# Fitting a minibinder to the surface of RuvC

The binder covers an exposed strand edge, the side of a neighboring helix and several nearby loops on RuvC, the bacterial crossover junction endodeoxyribonuclease. It is a 66-residue minibinder whose third strand pairs with the target's strand, backbone to backbone.

Target sequence: MRVLGIDPGSRITGYGIIEKIGNRFTHVDNGAIFTDSHDEFAIRLQKIYRGLTAVVEEYRPDAMAVEQVFLARNAQSALKLGQARGAAIVAGVNAGLPVAEYTAMQVKQAVVGYGHAGKDQVQQMVKALLGLPEIAQADASDALAVAICHANSALLRTMTGTLLQSNVRRRR

Starting binder: MELSAYEFLSRQKADGVVVEPYDGDGAGFLAKLRLSNEDSSQKLIIVFPSEEERDEWIEFARERLQ

All structures and binding effects here come from predicting and scoring complexes, not from measurement. Every change is in the binder, and each variant is compared with its parent, the best design so far.

## Variant 1

What happens with Met1Trp at the N-terminus and Ser40Arg in the third strand?

Predicted binding is weaker, so the parent stays. In the parent, Met1 makes a backbone hydrogen bond to target Arg11, while Ser40 only grazes target Glu134 and Ile135. Both replacements add bulk, but the variant cannot be placed reliably on RuvC, so its contacts offer no explanation.

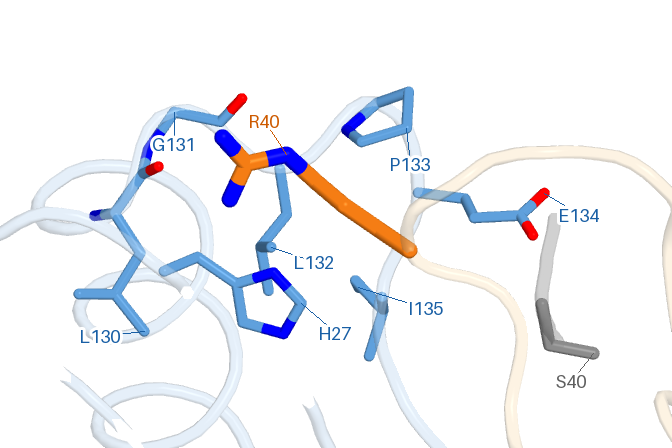
Ser40Arg, overlaid on the parent's pose near target Glu134 and Ile135, with the old side chain gray, the new one orange and target residues blue. Dashes in these pictures mark polar contacts in a single prediction; some don't hold up in repeat predictions, and the text doesn't count them.

## Variant 2

How does the binder respond to Met1Gln, Ala31Val in the second strand and Asp55Gln in the second helix?

Predicted binding is about the same, and the changes are dropped. Gln1 brushes target Arg11 without the former hydrogen bond, and binder positions 31 and 55 have no steady contact before or after. Binder Tyr22 also loses its hydrogen bonds to target Ala54 and Glu58, which suggests that they are dispensable.

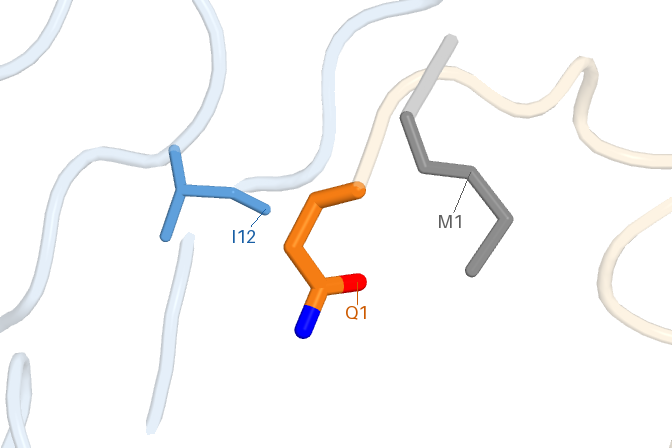
Met1Gln near target Ile12, with the parent overlaid on the variant's pose.

## Variant 3

What follows from Ala5Pro in the first helix and Ala27Gln in a loop?

The result is a predicted gain, and both changes are kept. Pro5 exchanges alanine's backbone hydrogen bond to target Asp36 for packing against target Phe34 and Asp36. Gln27 lies against Arg50 and Thr53 of the target helix, whereas alanine met target Ala54. The rigid ring and the longer side chain may each cover more surface, but their effects cannot be separated.

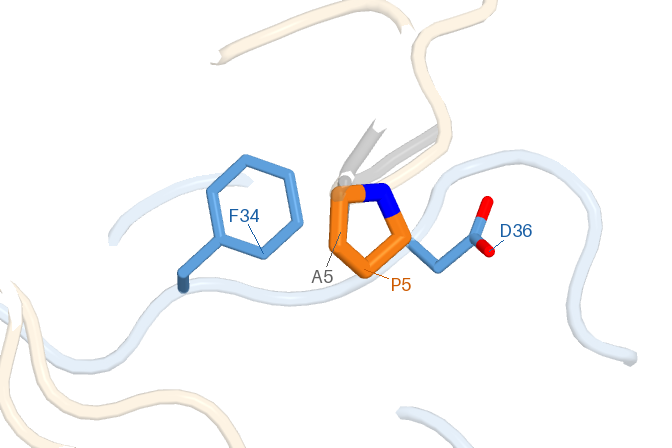
Ala5Pro beside target Phe34 and Asp36.

## Variant 4

What is the effect of Pro5Met together with the loop change Glu38Arg?

The modelled interaction gets weaker, and neither change is kept. Met5 still rests on target Phe34 and Asp36 and restores the backbone hydrogen bond, while Arg38 loses a faint contact with target Glu134. Binder Glu2 even gains a salt bridge to target Arg11. These contacts do not explain the loss, though proline's rigidity may matter.

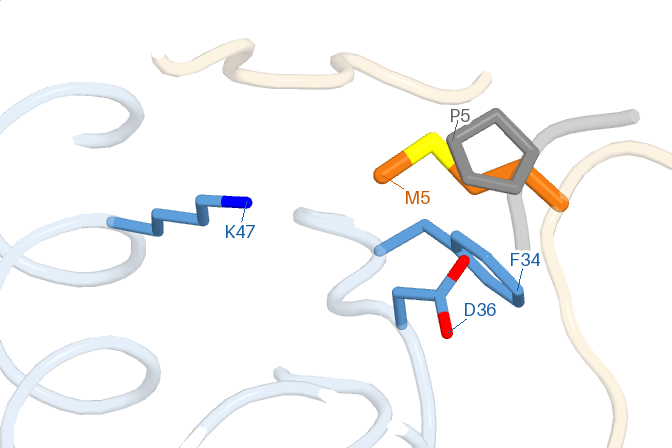
Pro5Met with target Phe34, Asp36 and Lys47.

## Variant 5

How do Asp25Leu in a loop and Ile45Trp in the third strand fare?

Predicted binding holds level, and the parent stays. Leu25 removes a negative charge near target Glu57 and makes a backbone hydrogen bond to it. Trp45 preserves the strand pairing, hydrogen-bonds to target Tyr15 and extends its packing to target Ala54, Val55 and Glu58. Costs elsewhere may offset this: binder Asp39, for example, now approaches the like charge of target Glu134.

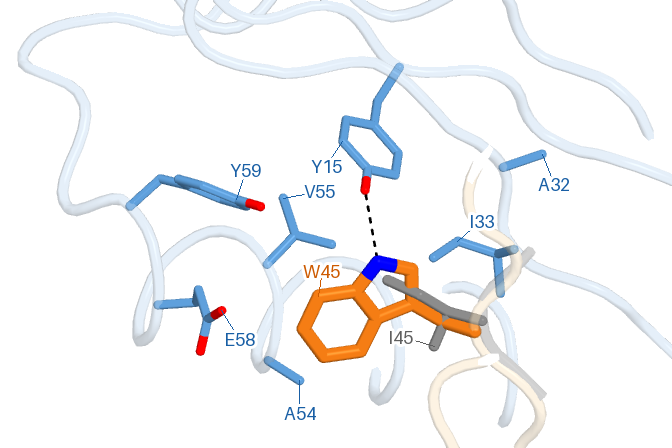
Ile45Trp among target Tyr15, Ile33, Ala54, Val55 and Glu58.

## Variant 6

What if Asp25Leu comes with Glu2Asp near the N-terminus and Leu44Lys in the third strand?

Predicted binding is far weaker, and the variant is discarded. It has no dependable pose. In the parent, Glu2 lies against target Ser37, and Leu44 covers target Ala32 and Phe34. Putting a charged lysine on that nonpolar patch is a plausible cause, though it is not tested alone.

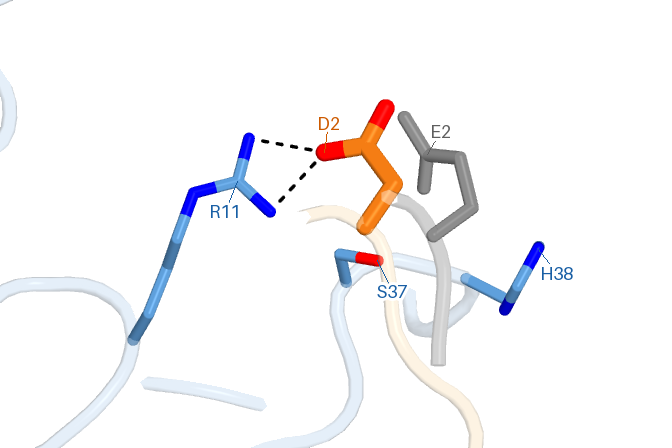
Glu2Asp near target Arg11, Ser37 and His38.

## Variant 7

What comes of Glu7Gly in the first helix plus Gln42Met, Leu44Ala and Phe48Val in the third strand?

A large predicted loss leaves the parent in place. The variant's position is uncertain, so only the old contacts offer clues. Glu7 grazes target His38, Gln42 rests on target Gln137, and Phe48 has no steady partner on RuvC. Alanine may be too short to replace Leu44 over target Ala32 and Phe34, while Gly7 and Val48 could destabilize the binder's own fold.

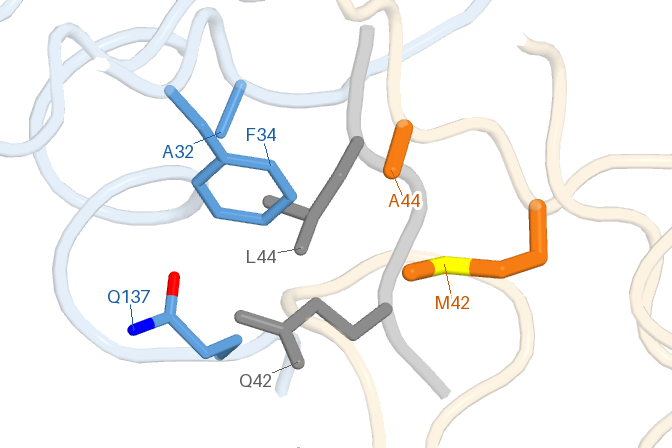
Leu44Ala and Gln42Met with target Ala32, Phe34 and Gln137.

## Variant 8

Where do Met1Asn, Leu30Tyr in the second strand and Ile45Phe lead?

The modelled interaction gets much weaker, and all three are dropped. No reliable pose emerges. In the parent, Met1 bonds to target Arg11, Leu30 skims target Arg50, Gly51 and Ala54, and Ile45 packs against target Tyr15 and Ile33. Since position 45 tolerates tryptophan, size alone there is an unlikely cause. Tyr30 might crowd the target helix.

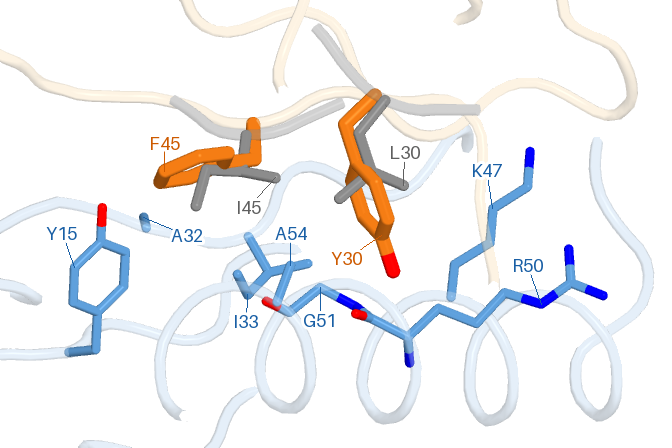
Ile45Phe and Leu30Tyr, overlaid on the parent's pose near target Tyr15, Ile33, Arg50, Gly51 and Ala54.

## Variant 9

What do Gln42Arg and Leu44Tyr, both in the third strand, do?

Predicted binding is stronger, and this variant becomes the parent. Arg42 keeps the packing against target Gln137, to which binder Lys43 adds a backbone hydrogen bond. Tyr44 covers target Ile12 and Ala32, where leucine covered Ala32 and Phe34. Together with the lysine and alanine results, this suggests that position 44 suits a large, mostly nonpolar side chain, although no variant isolates it.

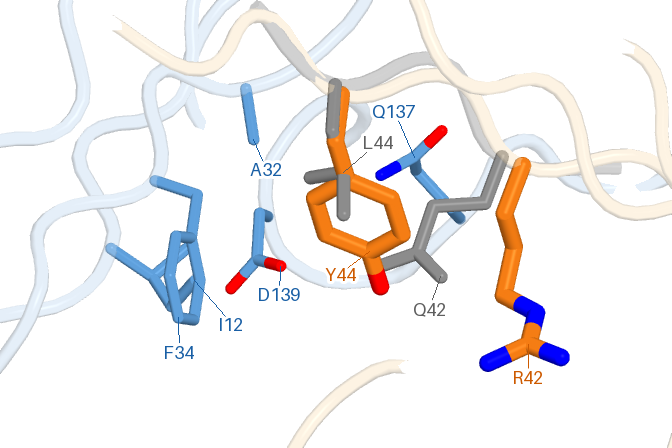
Leu44Tyr and Gln42Arg with target Ile12, Ala32, Phe34, Gln137 and Asp139.

## Variant 10

How does the design fare with Tyr22Val in the first strand, Gln27Tyr and Asp39Arg in loops, and Val47Arg in the third strand?

The predicted loss is large, and the parent stays. In the parent, Tyr22 and Gln27 lie along the target helix, Asp39 grazes target Glu134, and Val47 packs against target Lys47 and bonds to it through the backbone. Arginine beside that lysine could be repelled, but without a trustworthy pose this remains a guess.

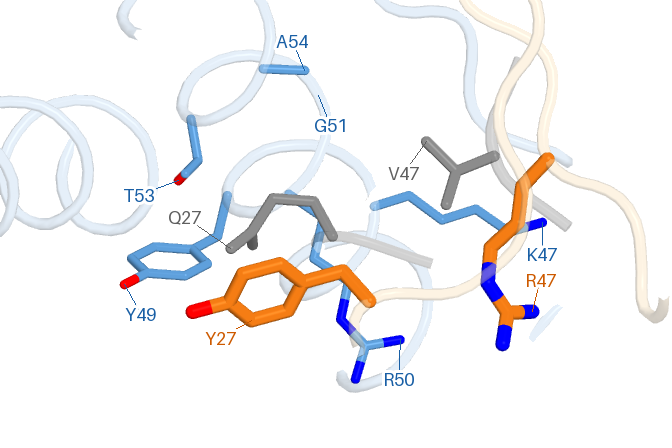
Gln27Tyr and Val47Arg with target Lys47, Arg50, Thr53 and Ala54.

## Variant 11

What results from the loop changes Gly24Phe and Pro49Asp, with Ser41Val in the third strand?

The modelled interaction gets stronger, and all three carry forward. Gly24 hardly reaches target Ala54, whereas Phe24 lies against target Glu57. Asp49 turns a faint contact with target Lys47 into a salt bridge, despite the like charge of target Asp39 nearby. Binder Val47 and Phe48 also pick up contacts with target Arg50. These additions apparently outweigh the loss of Gln27's packing and of backbone hydrogen bonds from binder positions 40 and 41 to target Glu134.

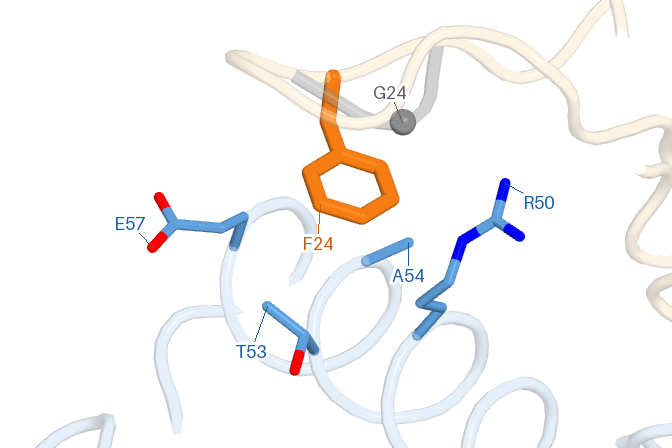
Gly24Phe beside target Arg50, Thr53, Ala54 and Glu57.

## Variant 12

What about Phe8His in the first helix, paired with Leu30Val?

Predicted binding is much weaker, so neither is kept. Phe8 packs against target Phe34 and Leu30 skims the target helix, but neither replacement holds a steady contact. Binder Tyr44 also leaves target Ile12, and binder Glu2 and Tyr22 lose contacts too. The smaller, more polar histidine probably covers Phe34 poorly, though valine may share the blame.

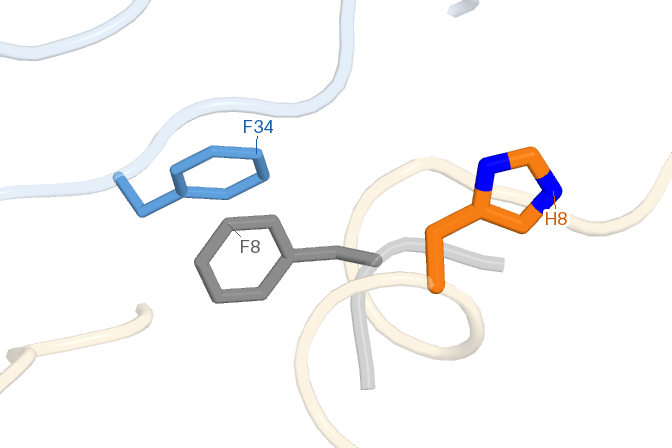
Phe8His beside target Phe34.

## Variant 13

How do Glu2Asn, Phe24Ile and Leu30Gln compare with the parent?

Predicted binding is essentially unchanged, and the parent stays. Asn2 loosens the packing against target His38. Ile24 covers target Ala54 and Glu57, suggesting that this position does not require a ring. Gln30 replaces a glancing contact with a hydrogen bond to the backbone of target Arg50, and binder Gln27 returns to the helix, without net benefit.

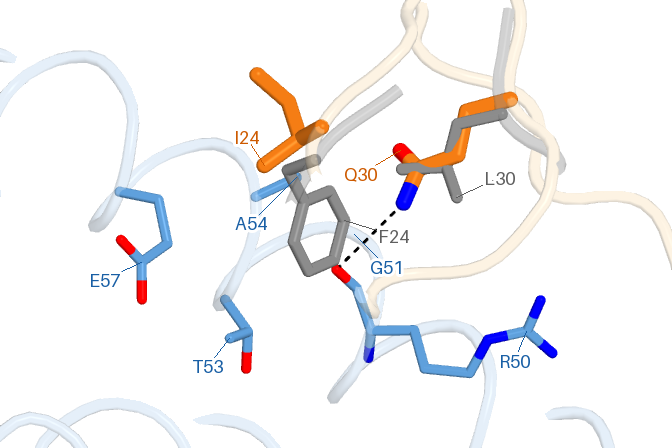
Phe24Ile and Leu30Gln with target Arg50, Ala54 and Glu57.

## Variant 14

What if Leu30Gln comes with Tyr22Arg, Asn37Asp in the second strand and Leu65Gly in the second helix?

This brings a predicted gain, and all four are kept. Arg22 replaces tyrosine's packing and hydrogen bonds at target Ala54 and Glu58 with a salt bridge to Glu58. Binder Lys32 shifts its own salt bridge from that glutamate to target Asp29. Gln30 again bonds to the backbone of target Arg50, Gln27 regains its packing, and positions 37 and 65 remain without steady contacts. Since Leu30Gln also appears in a neutral variant, the new charge pairing is an appealing but unproven explanation.

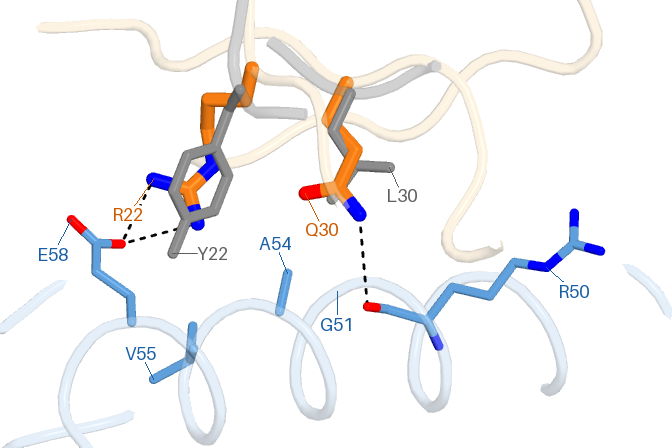
Tyr22Arg and Leu30Gln with target Arg50, Ala54 and Glu58.

## Variant 15

What do Met1Gln and Glu2Asn do at the N-terminus?

The modelled interaction stays about as strong, and the parent is retained. Gln1 gives up the backbone hydrogen bond to target Arg11, while Asn2 hydrogen-bonds to target Ser37 instead of packing against it. Binder Val41 loses a backbone hydrogen bond to target Glu134. These exposed polar contacts seem to trade at little cost.

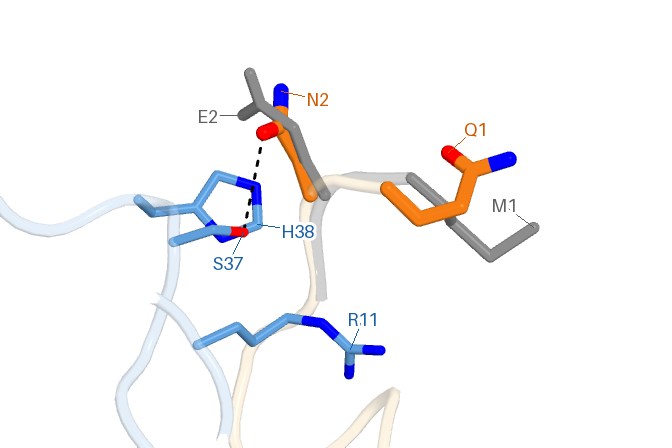
Glu2Asn and Met1Gln near target Arg11, Ser37 and His38.

## Variant 16

What happens when Ser4Asn, in the same loop, joins Met1Gln and Glu2Asn?

There is no clear predicted gain or loss, so the parent stands. The backbone hydrogen bond from binder position 1 moves from target Arg11 to Ser37, and Asn2 only brushes target Ser37 and His38. Asn4, like serine, hardly reaches target Phe34, Asp36 and His38. This loop appears to tolerate several polar side chains.

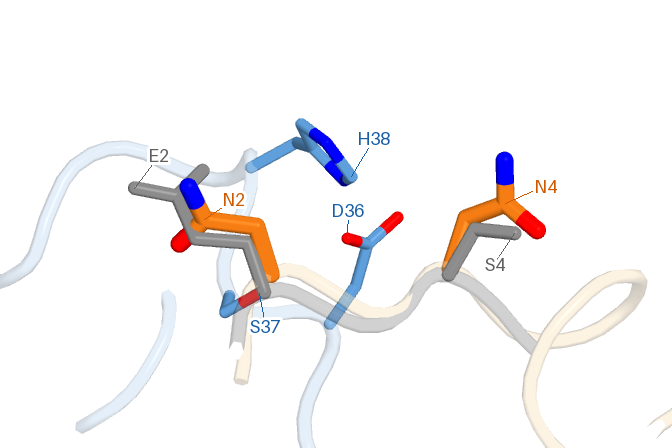
Ser4Asn and Glu2Asn near target Asp36, Ser37 and His38.

## The resulting design

Variant 14 is the best overall, with a confidently modelled interface and far stronger predicted binding than the start. It carries Ala5Pro, Tyr22Arg, Gly24Phe, Ala27Gln, Leu30Gln, Asn37Asp, Ser41Val, Gln42Arg, Leu44Tyr, Pro49Asp and Leu65Gly.

Final binder: MELSPYEFLSRQKADGVVVEPRDFDGQGFQAKLRLSDEDSVRKYIIVFDSEEERDEWIEFARERGQ

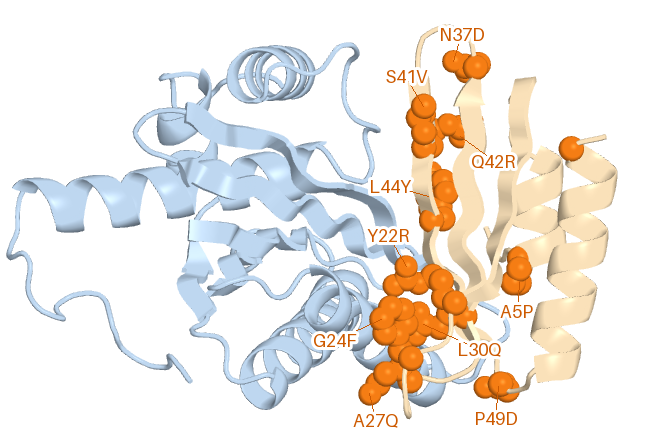
The whole final complex, with RuvC pale blue, the binder pale orange and side chains that differ from the start as orange spheres.

## What RuvC wants from a binder

The predictions favor a paired strand with nonpolar cover around it. Binder Lys43 and Ile45 bond to the backbone of target Ala32 and Phe34, while binder Pro5, Phe8 and Ile46 pack around Phe34. Position 44 appears to need a bulky, largely nonpolar residue. In the final model, Tyr44 covers target Ala32 and hydrogen-bonds to target Asp139.

Around this core, the favored designs match charges: binder Arg22 with target Glu58, binder Lys32 and Lys43 with target Asp29, and binder Asp49 with target Lys47. Along the target helix, they place a hydrophobic residue at position 24 and glutamines at 27 and 30.

The predictions disfavor variants with lysine or alanine at binder position 44, histidine at 8, tyrosine or valine at 30, methionine at 5 or arginine at 47, although each comes with other changes. Extra contacts alone, such as those of Trp45, do not guarantee a predicted gain.